Student: The target is a copper-binding protein from Dietzia: MRPVTRRGRAGTSPNPVLASVAAVALLVTGCGSPPEPARVTVRNVAFDPRELHVVAGDEVAWFFDDGGTYHDVVVEGLDGNAGFRAEGEHRMVFPEPGIYRVTCSIHPQMVGSVVVRPPA

The starting minibinder is: SDEEMKREIKEMEKEMKELAKKSRKAREYFEEFLRVMAEGPPLYQAYLIAQYYLRKMREAVRNQ

Modelled complex:
């Protein structure tokens, strides 16, 4: 006795669509996965860490977490800086190597830096 | 004092309104200032923020 019914069902699977789904999953887990941004926490009227080291092309995120105290983030020489806020985050991509001074416009003691190195 | 800071903020806002008529860049700064102030920052921070935007607006008018 041969199981005739099981032979017929296998030929109707839309294999190309399933292969596309597998390719998408590989992109998410493989070469397509974006790195997490390098992080600075804005707290205690300071940037933490005060000096951040990244590679050209990296994204940096500032997290505003200073108990309702307002800060901006000014990266000297770049546009797209954060306006004043007390919460949330601000992100910036650093495409060029260099040492970038970072300040808050209303707290003169708040000085940090982003050190951007060339890619290896 | 609190009352003095509130009075100074009002005087700064009065000048900002005049500066905003003189430069597009100054008007854009004033719009940013108004958005931040609408969130209700604490008084001393509102005072420092007003000083910052007034300075930027004066610079914008001077450099146009």
């Amino acid at each position: 006795m041969r199981p005739v019914t099981r032979r017929g069902r296998a030929g109707t699977s839309p294999n190309p669509v399933l292969a596309s789904v597998a390719a998408v999953a590989l992109l998410v887990t493989g070469c397509g996965s974006p790195p997490e941004p390098a992080r600075v926490t804005v707290r205690n009227v300071a940037f933490d860490p005060r000096e951040l080291h990244v590679v050209a092309g990296d994204e940096v995120a500032w997290f505003f977490d200073d108990g309702g105290t307002y800060h901006d983030v000014v990266v000297e020489g770049l546009d797209g800086n954060a306006g004043f806020r007390a919460e949330g985050e601000h992100r910036m991509v650093f495409p060029e190597p260099g040492i970038y001074r970072v300040t808050c416009s209303i707290h003169p003691q708040m000085v940090g830096s982003v050190v951007v190195r060339p890619p290896a | 004092s609190d009352e003095e800071m509130k009075r100074e903020i009002k005087e700064m806002e009065k000048e900002m309104k005049e500066l905003a008529k003189k430069s597009r860049k100054a008007r854009e700064y004033f719009e940013e200032f108004l958005r931040v102030m609408a969130e209700g920052p604490p008084l001393y921070q509102a005072y420092l923020i007003a000083q910052y935007y007034l300075r930027k607006m004066r610079e914008a008018v001077r450099n146009q």

Tutor: All structures and outcomes here are computed predictions, untested by experiment.

Student: The first round makes E18K in the binder's helix 1 and S23A in a loop. Neither original residue has a steady contact with the target. What happens?

Tutor: Predicted affinity is higher, so this becomes the incumbent, the design to beat. Neither new residue makes a lasting contact either, so the interface doesn't explain the gain.

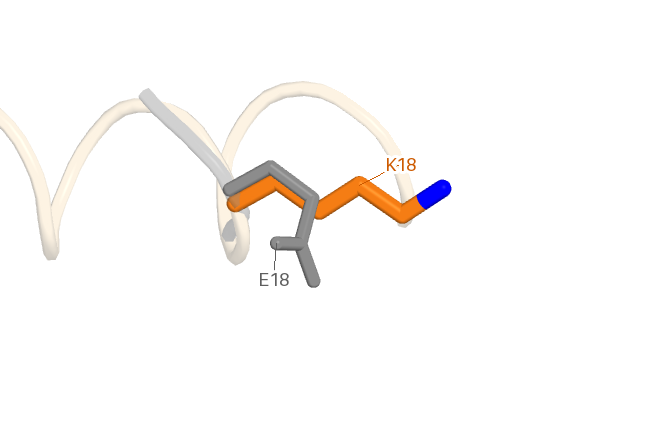
E18K, with the old side chain gray and the new one orange; target residues, blue in close-ups, are too distant to appear. Throughout, dashed lines are the polar contacts of just the one model drawn; a bond that most other predictions lack is treated as absent in the text.

Student: What about E39R with Q45T? In helix 2, E39 hydrogen-bonds to and rests against the target's Y70. In helix 3, Q45 touches the target's T69 and hydrogen-bonds to Y70's backbone.

Tutor: This is expected to be a much weaker binder. R39 keeps a bond to Y70 and adds one to the backbone of the target's F84, but sits near the target's positive R85. T45 touches Y70 without the backbone bond. Charge repulsion and that lost bond may both contribute.

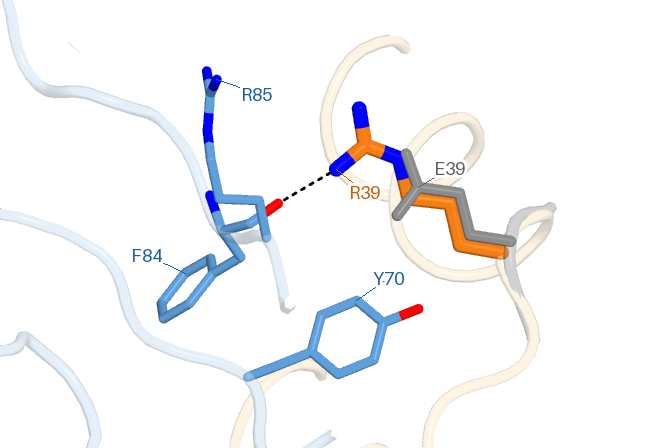
E39R beside the target's Y70, F84 and R85.

Student: And if Q45, with its T69 contact and Y70 bond, becomes serine? Q45S comes with K6E, away from the interface in helix 1.

Tutor: The pair is expected to enhance affinity greatly, and both mutations join the incumbent. S45 keeps the backbone bond and lies against Y70 instead of T69. The binder's Y52 also takes over from its I49 in touching the target's I106. A short side chain may allow a snugger fit, though serine's effect isn't separated from K6E.

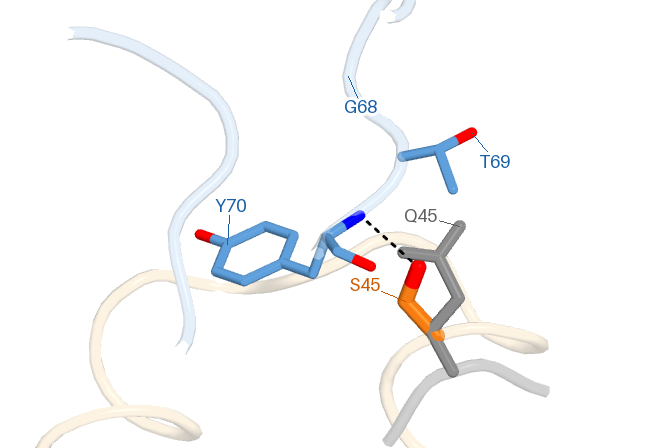
Q45S with the target's G68, T69 and Y70.

Student: Next come S45R and Y52E. S45 holds Y70, while Y52, further along helix 3, covers the target's F84, S105 and I106.

Tutor: Predicted affinity is far lower, and the binder has no reliable placement, so new contacts can't be read. Arginine may crowd the serine's space, and glutamate puts a charge where a ring met largely nonpolar partners.

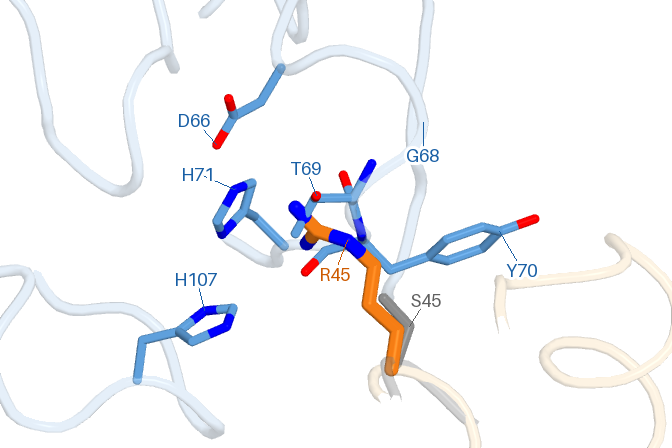
S45R laid onto the incumbent's pose, among the target's D66, G68, T69, Y70, H71 and H107.

Student: How do E39S and I49M fare? E39 bonds to Y70, and I49 in helix 3 touches both Y70 and F84.

Tutor: They are predicted to be tolerated, with no real gain, so the incumbent stays. S39 still hydrogen-bonds to Y70 but loses the packing. M49 keeps both aromatic partners and reaches I106, suggesting that a flexible hydrophobic chain can fill this space too.

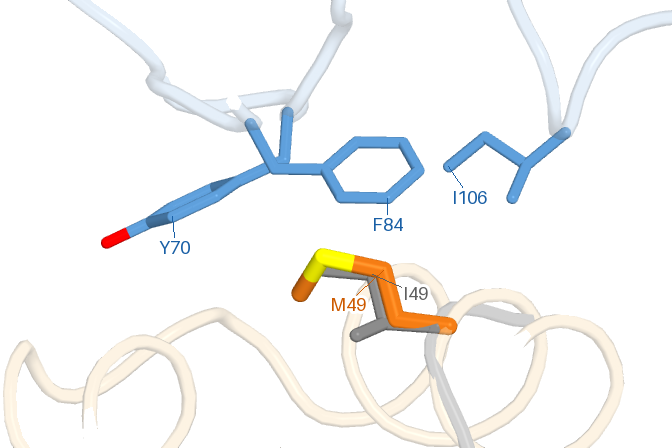
I49M with the target's Y70, F84 and I106.

Student: E39Q changes that same partner of Y70, and L48V shortens a helix 3 leucine resting on I106. What follows?

Tutor: The variant underperforms badly in silico. Q39 retains the bond and packing with Y70, and V48 still meets I106, so the contacts don't explain it. Valine's shorter reach and poorer helix-forming tendency are possible causes.

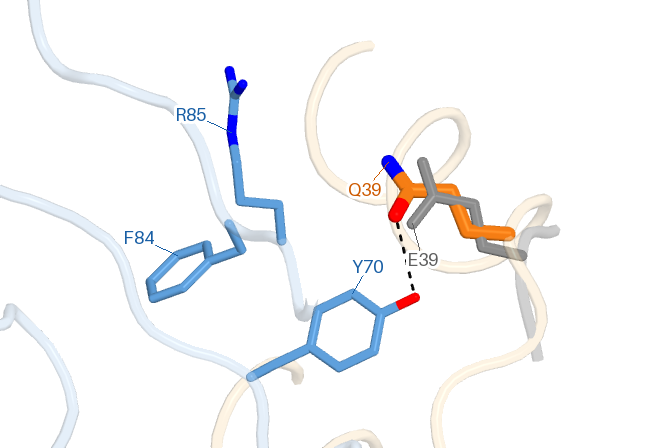
E39Q near the target's Y70, F84 and R85.

Student: What of V36F with Y52M? V36 in helix 2 sits against Y70 and F84, and Y52 spans F84, S105 and I106.

Tutor: Together they are predicted to be severely damaging, and no convincing complex emerges. Phenylalanine may be too bulky at 36, or methionine may be a poor substitute for the broad ring at 52.

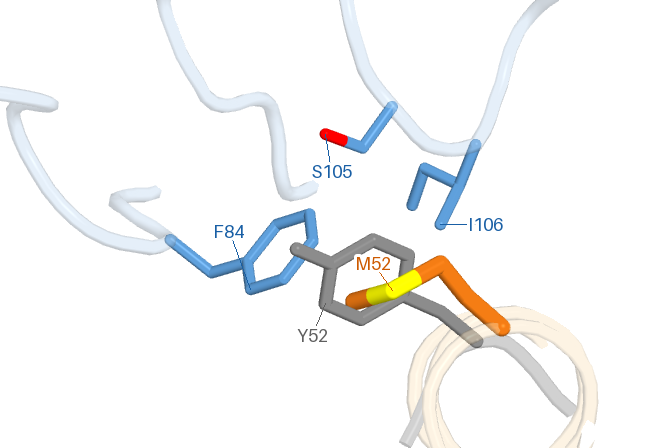
Y52M facing the target's F84, S105 and I106.

Student: Suppose Y52W changes that ring, while Y53F alters its neighbour in helix 3, which touches F84?

Tutor: Predicted affinity is about the same, and the incumbent stands. W52 keeps the tyrosine's partners, F53 stays on F84, and the binder's P42 picks up the target's G68. Aromatic surface seems to matter more than either tyrosine hydroxyl.

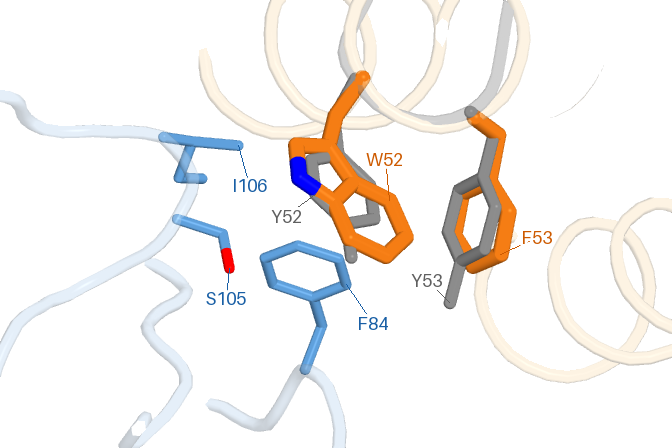
Y52W and Y53F with the target's F84, S105 and I106.

Student: Now E39R is paired with L48F, replacing the glutamate on Y70 and the leucine on I106.

Tutor: That is expected to be a weaker binder. R39 touches Y70 and bonds to F84's backbone, but the hydrogen bond to Y70 is gone. F48 remains on I106. The lost bond or the bulkier ring could be responsible.

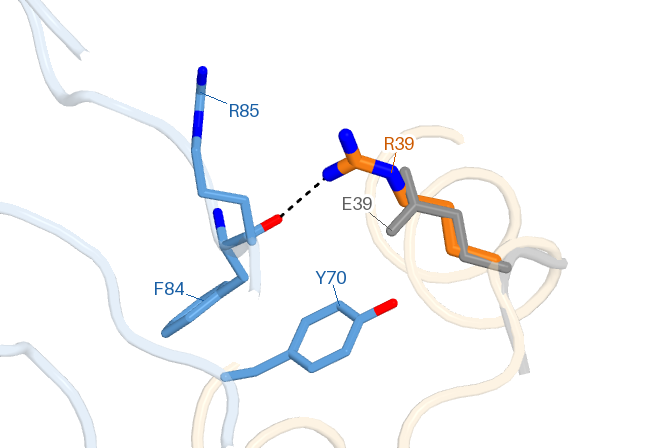
E39R and the target's Y70, F84 and R85.

Student: What if E39M replaces that Y70-bonding glutamate, alongside E31K at a helix 2 position with no regular target contact?

Tutor: It performs on a par with the incumbent in silico and isn't kept. K31 stays off the interface. M39 bonds to Y70 through its own backbone and lies against Y70 and R85, so a negative charge at 39 appears dispensable.

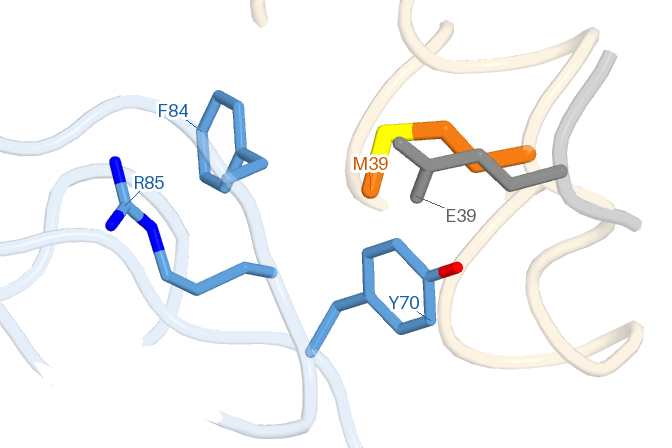
E39M alongside the target's Y70, F84 and R85.

Student: S45Q returns glutamine to the site where serine holds Y70's backbone. It comes with R58M, off the interface in helix 3. What is the result?

Tutor: They are expected to reduce affinity sharply. Q45 keeps the backbone bond but leans on T69 again, and I106 goes back from the binder's Y52 to its I49. This mirrors the third round with a different accompanying mutation, strengthening the case for serine.

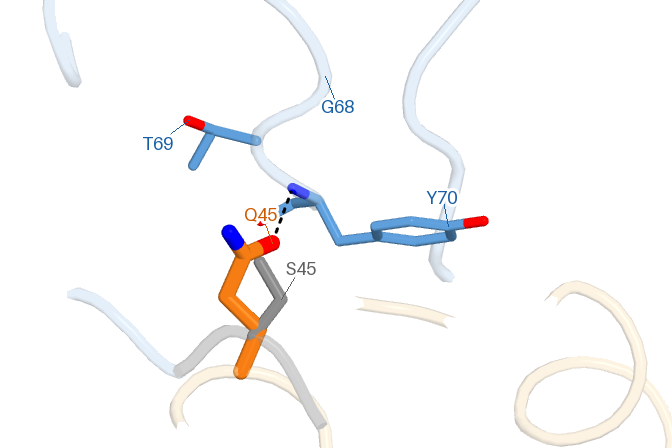
S45Q with the target's G68, T69 and Y70.

Student: How about P42L with Y52M? P42 touches Y70 from the binder's loop between helices 2 and 3, and Y52 lies across F84, S105 and I106.

Tutor: Predicted affinity is much lower, with no trustworthy binding geometry. Both variants carrying Y52M behave this way, which casts suspicion on losing the ring, although removing proline may also loosen the loop.

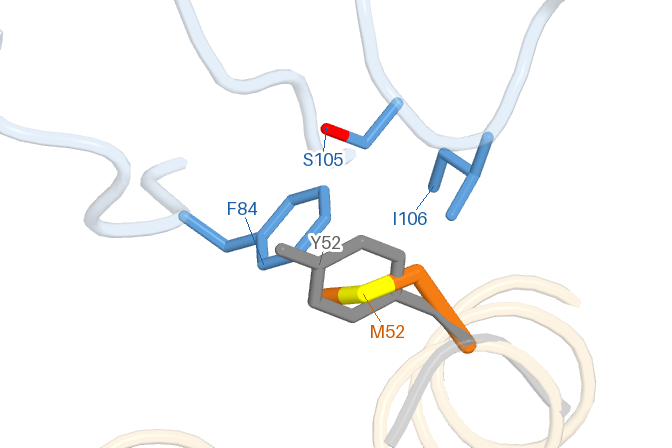
Y52M near the target's F84, S105 and I106.

Student: And V36I with Y52A? These replace the valine on Y70 and F84, and the same broadly contacting tyrosine.

Tutor: The design underperforms by a wide margin in silico. I36 keeps valine's partners, whereas A52 reaches only F84. Losing S105 and I106 is the likelier cause, though isoleucine's extra bulk can't be excluded.

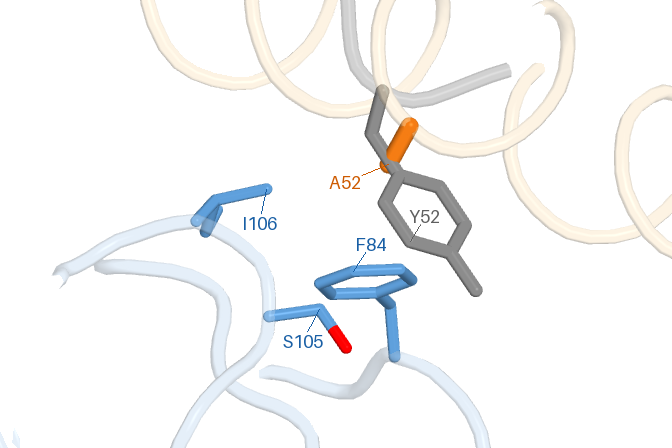
Y52A with the target's F84, S105 and I106.

Student: P41E changes the binder's other loop proline on Y70, and Y53D changes a ring on F84. How does that go?

Tutor: It is predicted to be highly damaging, and where the binder sits becomes uncertain. Both mutations put carboxylates where rings met aromatic target residues, and shielding such charges from water is probably costly.

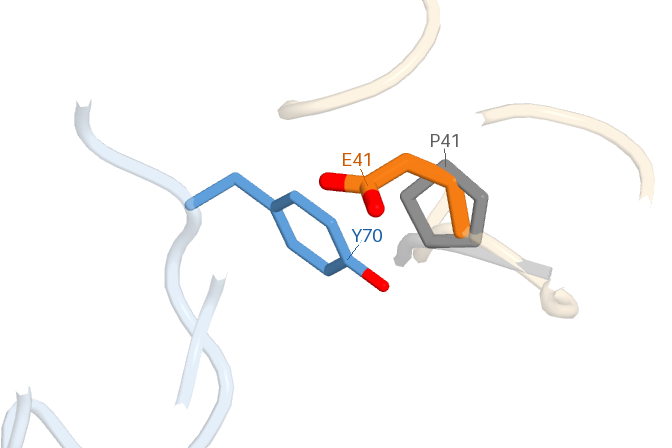
P41E laid onto the incumbent's pose, beside the target's Y70.

Student: What about P41S with Y52G, at the proline on Y70 and the tyrosine over F84, S105 and I106?

Tutor: This is expected to be a far weaker binder, with no dependable pose to inspect. Glycine removes the whole side chain and tends to destabilize helices, while serine may make the loop floppier.

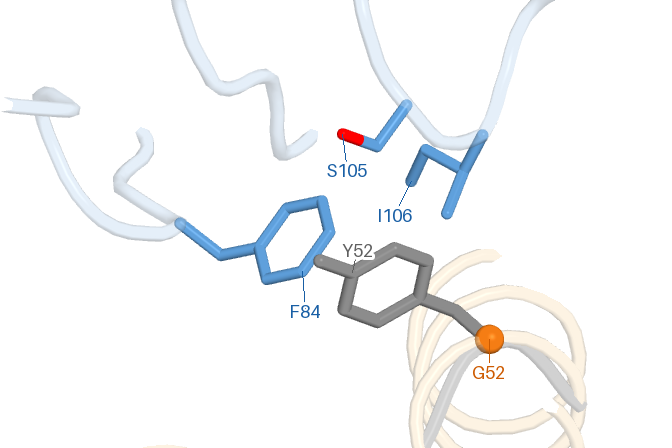
Y52G laid onto the incumbent's pose, with the target's F84, S105 and I106.

Student: E39K and P41V both replace residues that touch Y70, with E39 also hydrogen-bonding to it. What do they do?

Tutor: Predicted affinity is lower. Both new residues touch Y70, but K39 bonds to F84's backbone instead. The binder's V36 loses Y70, while its I49 gains I106. A looser fit around Y70 is a plausible explanation.

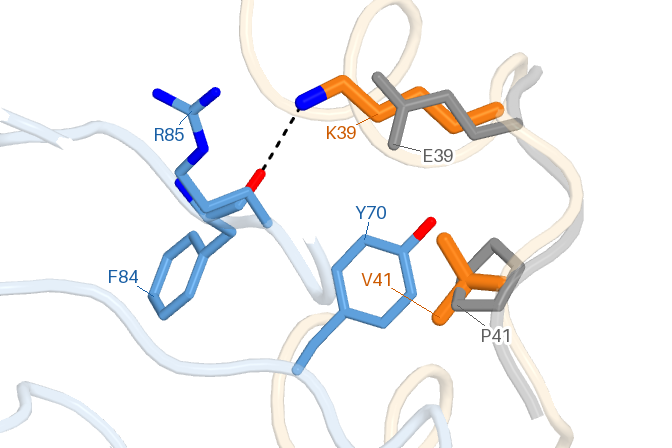
E39K and P41V with the target's Y70, F84 and R85.

Student: Then P41V comes with Y52D, again changing the proline on Y70 and the ring across F84, S105 and I106.

Tutor: This pair is expected to reduce affinity greatly. V41 still meets Y70, but D52 retains only I106, and the binder's V36 loses F84. A short, charged residue at 52 probably leaves F84 poorly covered.

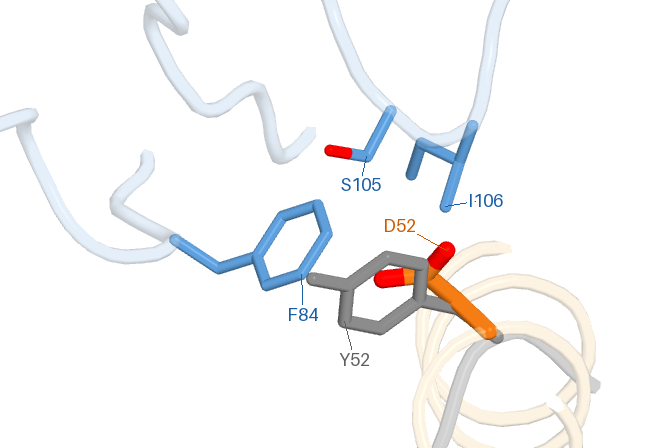
Y52D facing the target's F84, S105 and I106.

Student: What happens with S45V and L48V, where serine bonds to Y70's backbone and leucine rests on I106?

Tutor: The variant underperforms heavily in silico, and the binder shifts position. V45 touches Y70 but has no hydroxyl for the bond. V48 keeps I106, yet the binder's I49 loses Y70 and its Y52 loses I106. The missing bond may unseat helix 3, although L48V also features in an earlier large loss.

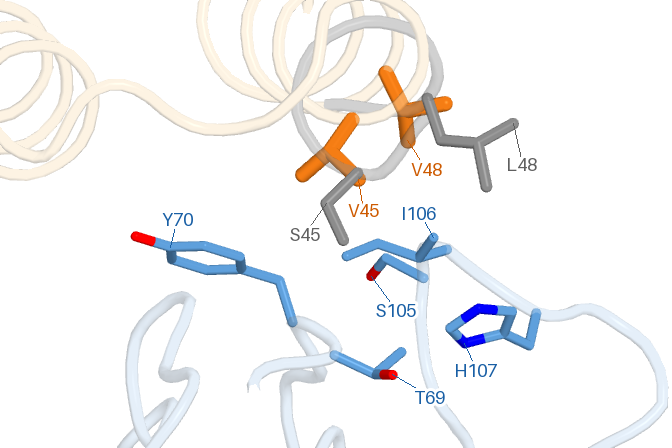
S45V and L48V with the target's T69, Y70, S105, I106 and H107.

Student: And E39K with S45Q? Both original residues touch Y70 and hydrogen-bond to it.

Tutor: Predicted affinity is far lower. K39 bonds to Y70 and to F84's backbone, but lies near the like-charged R85. Q45 keeps its backbone bond and touches T69 and Y70, while the binder's V36 loses Y70 and its Y52 loses I106. Repulsion may compound glutamine's poorer fit.

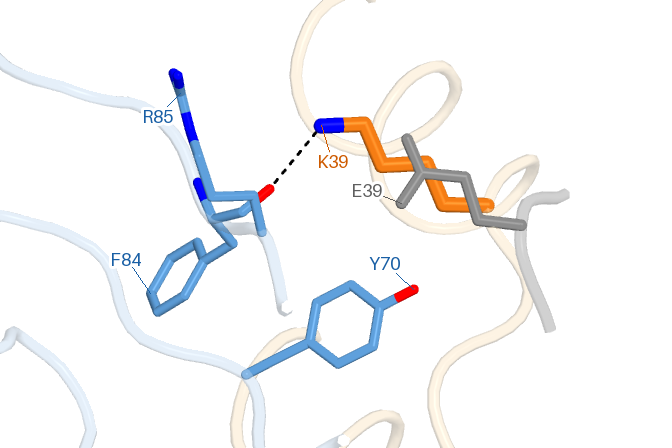
E39K beside the target's Y70, F84 and R85.

Student: Which design comes out best overall?

Tutor: The incumbent from the third round, carrying K6E, E18K, S23A and Q45S. It is expected to be a much stronger binder than the starting design, and its interface is modelled with confidence. Its sequence is: SDEEMEREIKEMEKEMKKLAKKARKAREYFEEFLRVMAEGPPLYSAYLIAQYYLRKMREAVRNQ

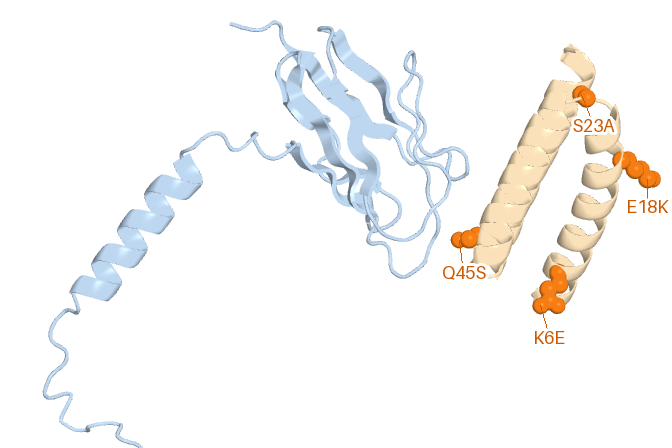
The final complex, with the target pale blue, the binder pale orange and side chains that differ from the start as orange spheres.

Student: So what does this target want from a binder?

Tutor: The predictions favor a close, mostly nonpolar fit around the target's loop residues Y70, F84 and I106. Because the mutations come in pairs, each position's preference is an inference.

On the binder, the clearest preferences are a small serine at 45, hydrogen-bonding to Y70's backbone, and a broad aromatic at 52, tyrosine or tryptophan, spanning F84, S105 and I106. Around them, the predictions favor valine at 36, prolines at 41 and 42, leucine at 48, isoleucine or methionine at 49, and tyrosine or phenylalanine at 53. Position 39 accepts glutamate, serine or methionine, each keeping a hydrogen bond to Y70.

They argue against lysine or arginine at 39, near the target's R85, and against longer or branched residues at 45. Valine at 48, non-aromatic residues at 52 and acidic ones at 41 or 53 also appear only in designs predicted to bind much more weakly.